Recognition of a PadR-family regulator by a nanobody

A surface that mixes hydrocarbon with charge poses a double problem: a binder must cover the nonpolar side chains while compensating the polar groups that it takes out of water. The site considered here, on a transcription regulator PadR N-terminal domain-containing protein from the Cyanobacteriota/Melainabacteria group, is such a surface. Its helices present leucine and phenylalanine alongside basic and acidic residues, and its loops add polar side chains and backbone groups.

The target sequence is: MTELLILAILLNGEYTIYKIKQKIENNFSVFLSASFGSIHPAMKKLEKNGYISAKRKMSSGGQKSSTYSITIEGKEHFKKLMTSEINESPTYSNQLINIKMMLLDLLDENLRKNTINLIKKYYEIHLLTARELLETLKASSAKEKERNFFQITHLKNYTDNISRELNRIQGLS

The binder, a nanobody of 115 residues, starts as: QVQLQESGGGLVQPGGSLRLSCAASGSIFFIRRMGWYRQPPGKQREWVATITALGSAKYADSVKGRFAISRDNAKNTVYLQMNDLKPEDTAVYYCNAERRRGSSWGQGTQVTVSS

Here is the predicted structure of the unmutated complex.
């Protein structure tokens, strides 16, 4: 997820690690918290793999700084990450979907359609799983249903929300 | 808001070359495509070339093989290398930056191809 955001930011500029963190915060703070603890390892991995390059400069005070830019290989890796299947934990997958939705504008038409279809597939599977759990709870005895009132009510609202989001996403493709 | 600064126009002889530049600044994060349009004297503005942030380029048939669009992602700058220039390439060339809900335009740079 952090690697994807770093590549997206570098499609439209070259930046220091400080500015990359600032742009993640400014554009994605609703969906995730940016930290140097996550950004620094991701930057090192991207550089090792040749997806970004660094231009190192010594400041007038003798401090080392680096400005990063995306490579051709980095642009191809961005496309790969955007079009990869979503098969993670529910918490990570939902966060990743929000990030991918925010980045759809950067994709060419065919890649955008492909990415939307993968998100749609995830929601279709997720909705089925949630409906099965809801039906299990609704098949309980009257006393068990009374005891589980908030579980049943919450899952019903949750499945309704997934259904609405799936309908919205279908209108995009 | 996106600001576009064009440069590189001028007068050139037929068969000559020019390189146009367009630097983007401002709210640039979600720019989908950048490109060039031109308006020949007395004619409507016409599309010349576009390039995405991912490097996919497209060209009008009239300039294929003679013009090359490129993008420096780090500098947010697109270039139009114009080779084998002809008098019919004479126009005001406009830079364009497209987002999902609209475009920004530069002020234009004059290209004149004459003997």
């Amino acid at each position: 997820m952090t690697e994807l955001l770093i590549l997206a930011i570098l499609l439209n500029g070259e930046y220091t690690i400080y500015k990359i963190k600032q742009k993640i915060e400014n554009n994605f703070s609703v969906f995730l918290s940016a930290s140097f603890g996550s950004i620094h390892p991701a930057m090192k991995k991207l550089e090792k793999n040749g997806y970004i390059s660094a231009k190192r400069k010594m400041s007038s005070g003798g401090q080392k700084s680096s400005t990063y830019s995306i490579t051709i290989e980095g642009k191809e890796h961005f496309k790969k990450l955007m079009t990869s299947e979503i098969n993670e934990s529910p918490t990570y997958s939902n966060q990743l979907i929000n990030i991918k939705m925010m980045l759809l504008d950067l994709l060419d038409e065919n890649l955008r359609k492909n990415t939307i279809n993968l998100i749609k597939k995830y929601y279709e599977i997720h909705l089925l799983t949630a409906r099965e759990l809801l039906e299990t709870l609704k098949a309980s005895s009257a006393k068990e249903k009374e005891r589980n009132f908030f579980q049943i009510t919450h899952l019903k609202n949750y499945t309704d929300n997934i259904s609405r989001e799936l309908n919205r996403i279908q209108g995009l493709s | 808001q996106v600001q576009l600064q064009e440069s590189g126009g001028g007068l050139v002889q037929p068969g000559g070359s020019l390189r146009l530049s367009c630097a983007a600044s401002g709210s640039i994060f979600f720019i989908r495509r950048m490109g060039w349009y031109r308006q020949p004297p007395g004619k409507q503005r016409e599309w010349v070339a576009t390039i995405t942030a991912l490097g996919s380029a497209k060209y009008a048939d009239s300039v294929k093989g003679r013009f090359a669009i490129s993008r420096d992602n780090a500098k947010n700058t697109v270039y139009l290398q114009m080779n084998d220039l002809k008098p019919e390439d004479t126009a005001v060339y406009y830079c364009n930056a497209e987002r999902r809900r609209g475009s920004s335009w530069g002020q234009g740079t004059q290209v004149t191809v004459s003997s």

Numbering is sequential along each chain and follows no antibody scheme. All structures and binding outcomes here are computed, and none has been checked by experiment. Each candidate is compared with the parent sequence, meaning the best design up to that point.

Candidate 1. The substitution L54→Y alters a CDR2 leucine that rests against the target's L11, F78, K79 and L107. Predicted binding is far weaker, and leucine stays. The model finds no reliable placement for the variant, so no new contacts can be assigned. The tyrosine hydroxyl, which adds both reach and polarity, may be hard to accommodate in this largely nonpolar patch.

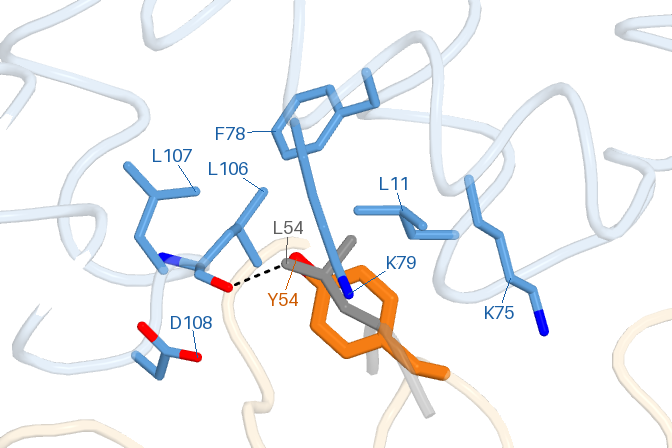
L54→Y is shown near target L11, F78, K79 and L107, with the old side chain gray, the new one orange and target residues blue. These views use one predicted model apiece and draw its polar contacts as dashes; the text follows the consensus of the predictions, so the two can differ.

Candidate 2. A53→V enlarges a CDR2 alanine that only grazes target L11, N12 and K75. The result is a predicted gain, and V53 enters the parent sequence. Valine packs against target L11, probably filling space that a methyl group leaves empty. Elsewhere, binder R100 acquires a salt bridge to target D105, while binder F29 and F30 lose their packing with target A8 and M102, respectively.

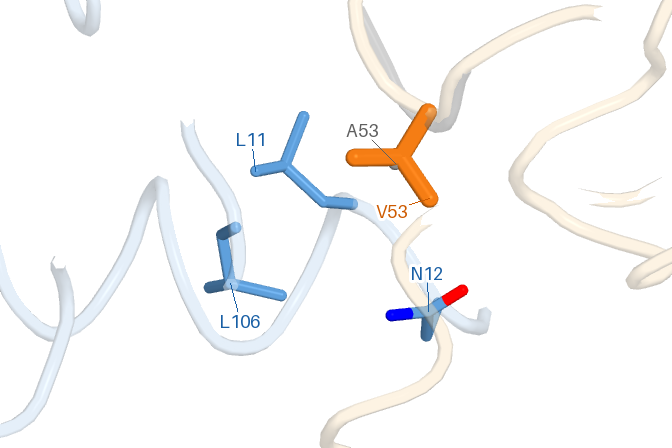
A53→V is shown beside target L11, N12 and L106.

Candidate 3. In CDR3, R100→F replaces the arginine that lies against target D105 and pairs with its charge. Predicted affinity is essentially unchanged, and the substitution is not adopted. The ring contacts target D105 and R112. Binder R32 and R71 pick up interactions, while binder T52 and L54 give some up. Either the salt bridge is worth little or the new contacts offset its loss.

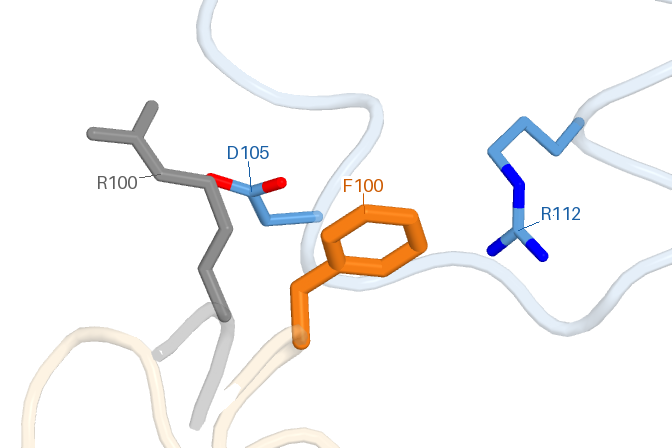
R100→F appears with target D105 and R112.

Candidate 4. L54→D puts a carboxylate in place of the leucine, which now touches target L11, F78, K79, L107 and D108. By the model, this candidate is much less likely to bind, and it is discarded. No dependable complex emerges. Despite the nearby lysines, aspartate would probably sacrifice nonpolar packing and bring a like charge toward target D108.

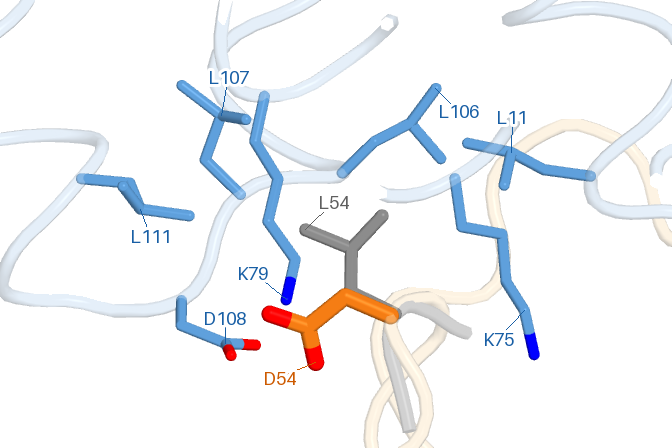
L54→D is laid onto the parent's pose, among target L11, K75, K79, L107 and D108.

Candidate 5. F30→L changes a CDR1 residue in only marginal contact with target N12, N27, M102 and L106. Predicted binding holds about level, so the parent sequence keeps phenylalanine. Leucine is just as loosely engaged, brushing target N12, M102, D105 and L106. The aromatic ring appears to contribute little in this setting.

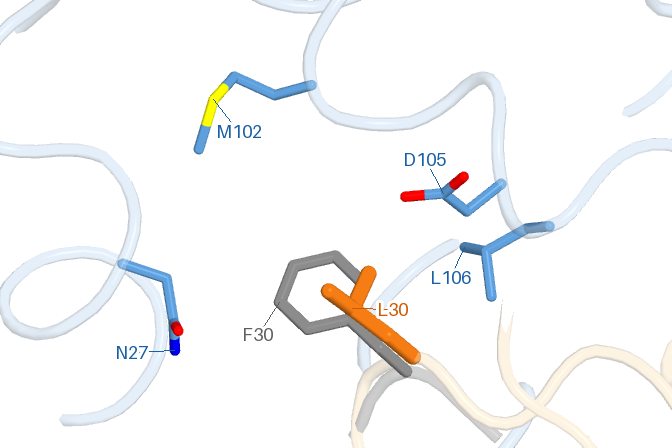
F30→L is drawn with target N27, M102, D105 and L106.

Candidate 6. L54→S places a small, neutral, polar side chain where leucine meets target L11, F78, K79, L107 and D108. A large predicted loss follows, and the parent sequence stands. The model cannot settle on a binding geometry. Since serine carries no charge, removal of nonpolar surface is the simplest explanation that covers both it and aspartate.

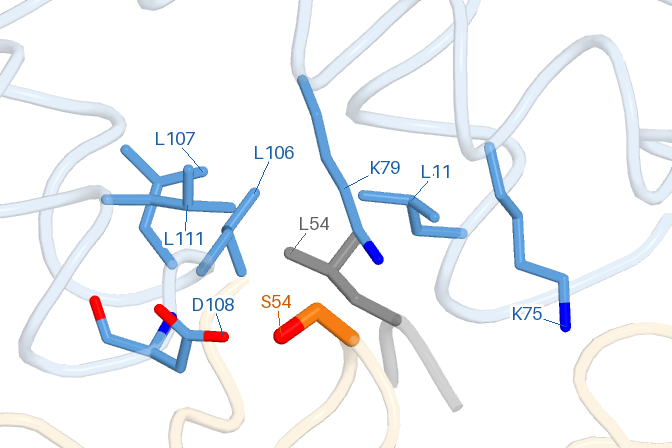
L54→S is shown among target L11, K75, K79, L107 and D108.

Candidate 7. F29→L alters a CDR1 residue whose ring lies against target I9, N27 and F28, and whose backbone hydrogen-bonds to target N12. Predicted affinity is higher, and L29 is carried forward. Leucine gives up the contact with target F28 but preserves the others, and binder R71 gains a hydrogen bond to the backbone of target L11. The smaller side chain may let the nanobody seat more closely against this stretch of the target.

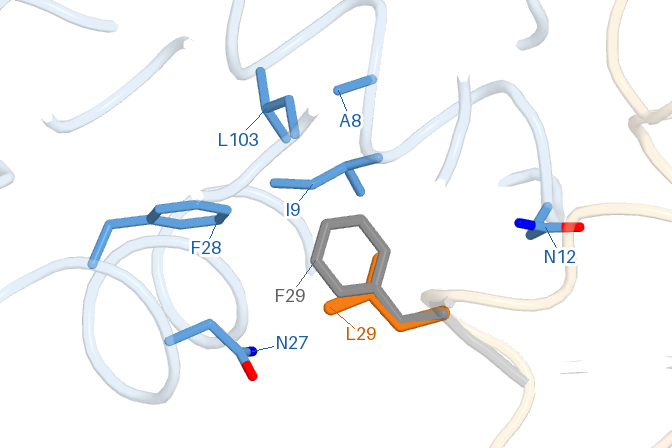
F29→L appears with target I9, N12, N27 and F28.

Candidate 8. R32→M/R100→G removes arginines from CDR1 and CDR3. Binder R32 touches target D105 but lies near the like charge of target R112, while binder R100 packs and forms a salt bridge with D105. Predicted binding is stronger, and both substitutions join the parent sequence. Methionine lies against target L106 and D108, and glycine scarcely reaches D105. Binder L54 exchanges target L107 for K75, and binder T52 loses its hold on target D108. Relief of repulsion and new packing plausibly outweigh the lost salt bridge, although neither substitution can be credited alone.

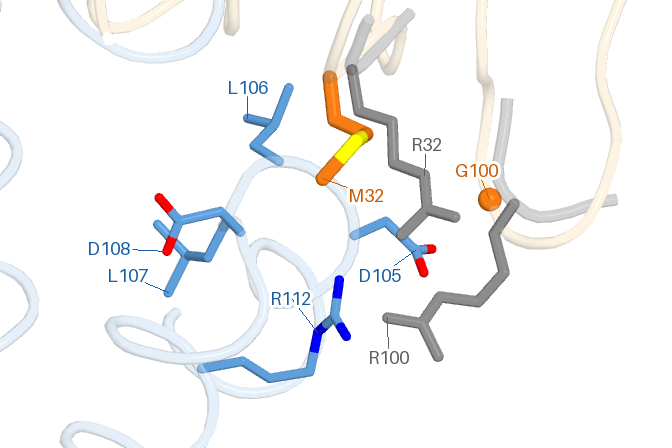
R32→M/R100→G is shown with target D105, L106, D108 and R112.

Candidate 9. M32→L/G55→D changes the methionine lying on target L106 and D108, together with a CDR2 glycine that has no steady partner. Predicted affinity is much lower, and neither is kept. Leucine contacts target D105 and L106, and aspartate forms a salt bridge with target K75. However, backbone hydrogen bonds from binder I28 to target N12 and from binder A74 to target E14 disappear. The pair may shift the nanobody out of register, at a cost that the new salt bridge does not repay.

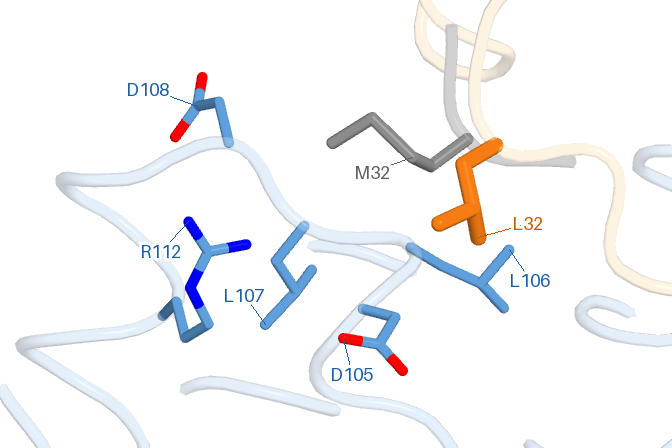
M32→L is drawn beside target D105, L106 and D108.

Candidate 10. I31→P/E98→K combines a change in CDR1, where the isoleucine backbone hydrogen-bonds to target N12, with a charge reversal at a CDR3 position that makes no lasting target contact. The predicted loss is large, and the pair is dropped. No trustworthy pose is obtained. Proline lacks an amide hydrogen and restricts the backbone, so it could disrupt the bond to N12, but an effect of the lysine cannot be excluded.

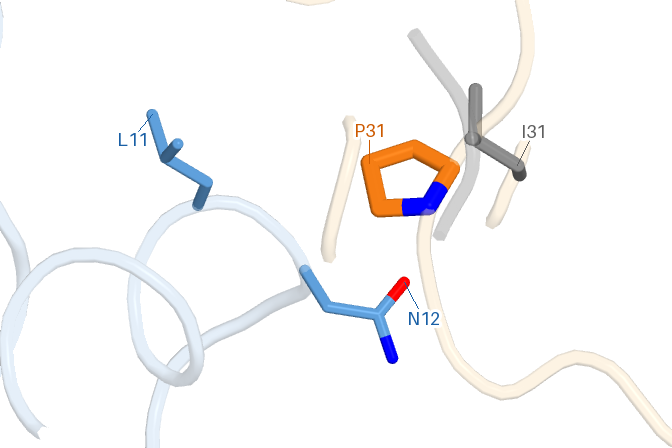
I31→P appears next to target L11 and N12.

Candidate 11. L54→F introduces an aromatic ring where leucine contacts target L11, K75, F78 and K79. By the model, the candidate is about as likely to bind as the parent sequence, which is retained. Phenylalanine touches the same residues. Binder F30 and V53 gain interactions, while binder M32 and N73 lose some. The patch seems able to accept a ring, which points to the hydroxyl as tyrosine's difficulty, although that substitution is made in a different parent.

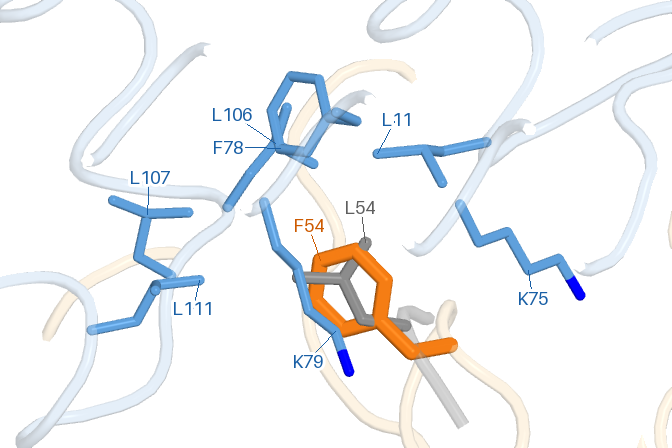
L54→F is shown among target L11, K75, F78 and K79.

Candidate 12. L29→F/I31→G restores the ring at a position packed against target I9 and N27, and removes a nearby CDR1 side chain. Both old residues hydrogen-bond through their backbones to target N12. Predicted binding is far weaker, and the parent sequence is unchanged. The modelled complex is too uncertain to interpret. Earlier designs dock with F29, so a loop loosened by glycine is a reasonable suspicion, but glycine is not tested alone.

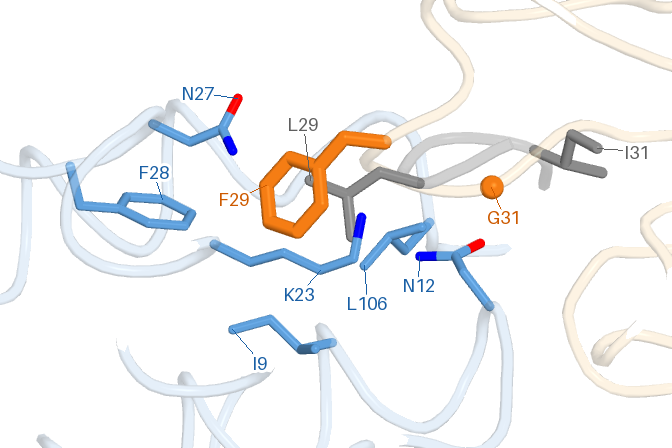
L29→F/I31→G is drawn with target I9, N12, N27 and F28.

Candidate 13. V53→W exchanges the valine resting on target L11 for the largest side chain. The model makes this candidate far less likely to bind, and valine remains. No convincing docked arrangement is found. The space that accepts alanine or valine is probably too tight for an indole ring.

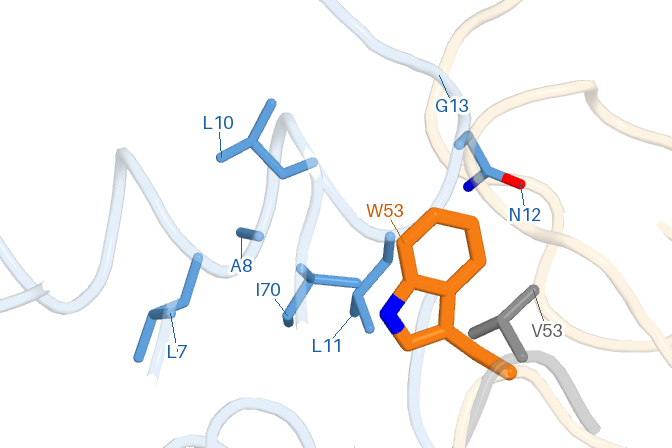
V53→W is superimposed on the parent's pose, near target L10, L11, N12 and I70.

Candidate 14. G100→N adds an amide at the CDR3 position where glycine hardly touches target D105. Predicted affinity is lower, so glycine is kept. Asparagine packs against D105, binder T52 regains target D108, and binder L54 shifts from target K75 back to L107. Meanwhile binder M32 loses its packing with target L106 and D108, which may be worth more than the contacts recovered.

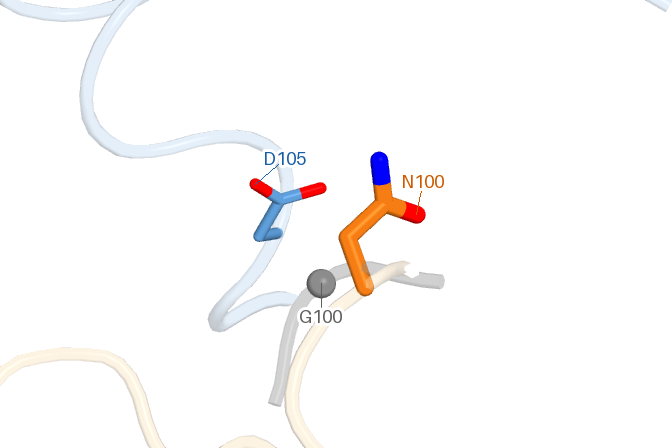
G100→N appears beside target D105.

Candidate 15. F30→P/T52→A replaces a CDR1 ring that now leans on target F28 and L106, and a CDR2 threonine in slight contact with target D108. The outcome is a large predicted loss, and both are set aside. The model cannot place the nanobody with confidence. Given the earlier tolerance of leucine at position 30, proline may be distorting the loop, though the alanine's share is unknown.

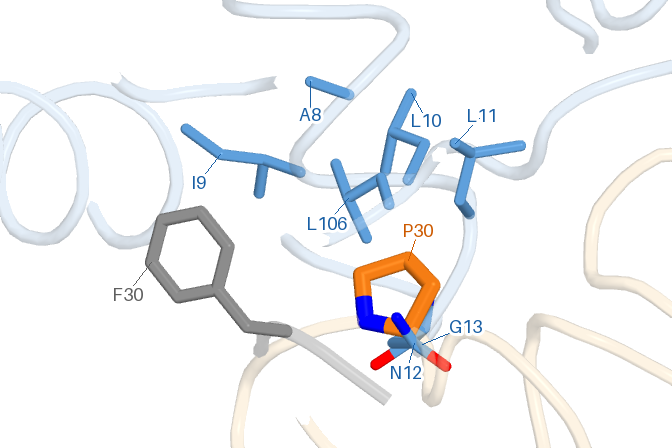
F30→P is laid onto the parent's pose, with target A8, I9, N12 and L106.

Candidate 16. I28→Y changes a CDR1 residue that engages target N12 through a backbone hydrogen bond. Predicted binding is weaker, and isoleucine stays. Tyrosine only skims target N12 and K23, and the backbone bonds from binder positions 28 and 29 to N12 are lost. Binder L29 also leaves target I9, while binder F30 gains target A8 and L103. The ring seems to displace CDR1, trading well-aligned hydrogen bonds for less useful packing.

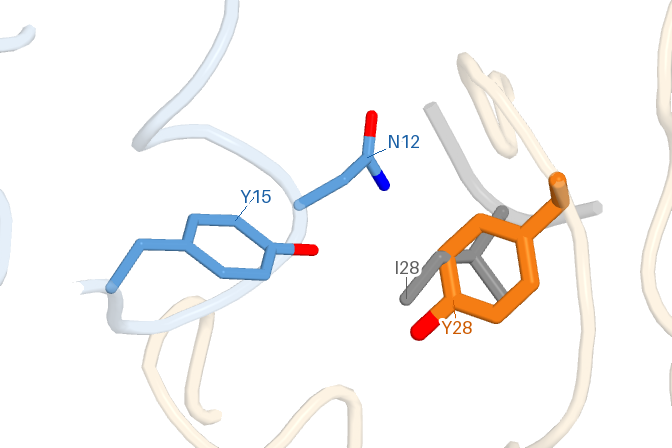
I28→Y is shown with target N12 and Y15.

Candidate 17. M32→A/L54→V shortens both the methionine on target L106 and D108 and the leucine on target L11, K75, F78 and K79. Predicted affinity is far lower, and the candidate is rejected. Alanine makes only glancing contact with target D105 and L106, while valine keeps the leucine's partners except K75. The backbone bond between binder A74 and target E14 also goes. Reduced packing is a likely cause, but it cannot be apportioned between the positions.

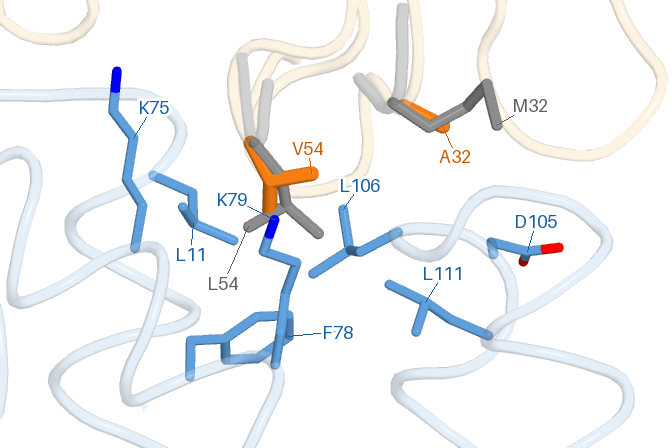
M32→A/L54→V is drawn with target L11, K75, F78, K79, D105 and L106.

Candidate 18. L29→R/T52→I puts a charge where leucine packs against target I9 and N27, and removes the hydroxyl of a threonine at the fringe of target D108. Binding is much less likely, by the model, and neither substitution is retained. No credible pose results. Burying a guanidinium group beside target I9 would probably be costly, although the isoleucine may also contribute.

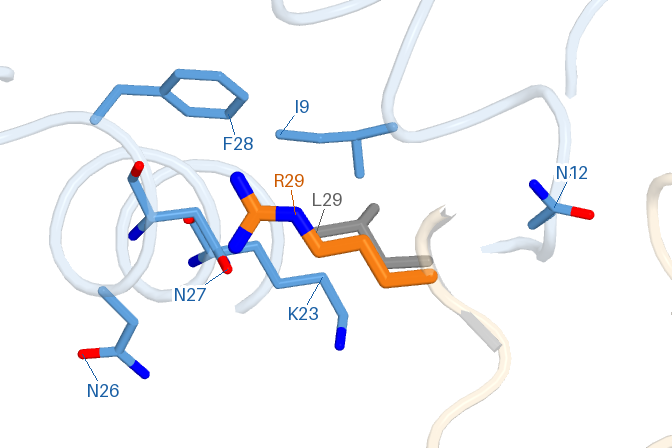
L29→R is superimposed on the parent's pose, near target I9, N12, N27 and F28.

The best design overall is candidate 8, which carries F29→L/R32→M/A53→V/R100→G. Its predicted binding is far stronger than that of the starting nanobody, and its interface is modelled with confidence.

Its sequence is: QVQLQESGGGLVQPGGSLRLSCAASGSILFIMRMGWYRQPPGKQREWVATITVLGSAKYADSVKGRFAISRDNAKNTVYLQMNDLKPEDTAVYYCNAERGRGSSWGQGTQVTVSS

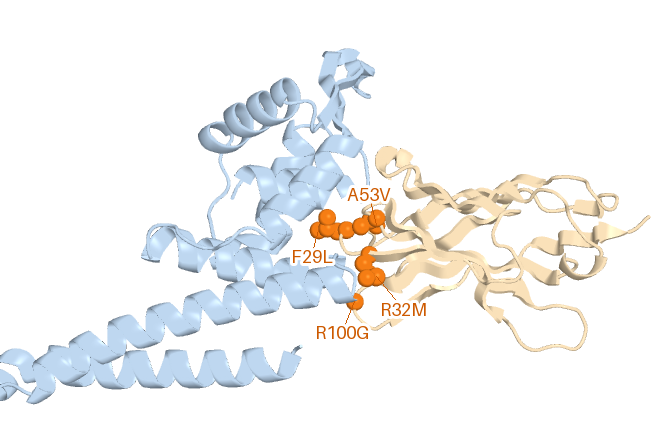
The whole final complex is shown with the target pale blue, the binder pale orange and the side chains that differ from the start as orange spheres.

For this target, the predictions favor a hydrogen-bond network flanked by well-fitted nonpolar side chains. The network centers on target N12, which bonds to the backbones of binder I28, L29 and I31 and to framework residues R71 and N76. Framework N73 and A74 continue it by pairing with the backbone of target G13 and E14, and elsewhere binder R33 forms a salt bridge with target E109. The framework positions and R33 are never varied, so their importance is inferred from the structure alone.

Around that network, the model prefers leucine to phenylalanine at binder position 29, and valine to alanine or tryptophan at 53. Position 54 calls for a substantial nonpolar group, leucine or phenylalanine, against target L11, F78 and K79. Methionine at 32 with glycine at 100 is favored over the original arginines, and position 30 accepts phenylalanine or leucine.

The predictions argue against polar or charged residues at 54, great bulk at 53, tyrosine at 28 and asparagine in place of G100. On the less direct evidence of paired substitutions, they also discourage proline at 30 or 31, glycine at 31, arginine at 29, and shortening 32 and 54 together. Added packing or a new salt bridge brings no predicted gain in these candidates when backbone hydrogen bonds to the target's N12 to E14 loop are lost along the way.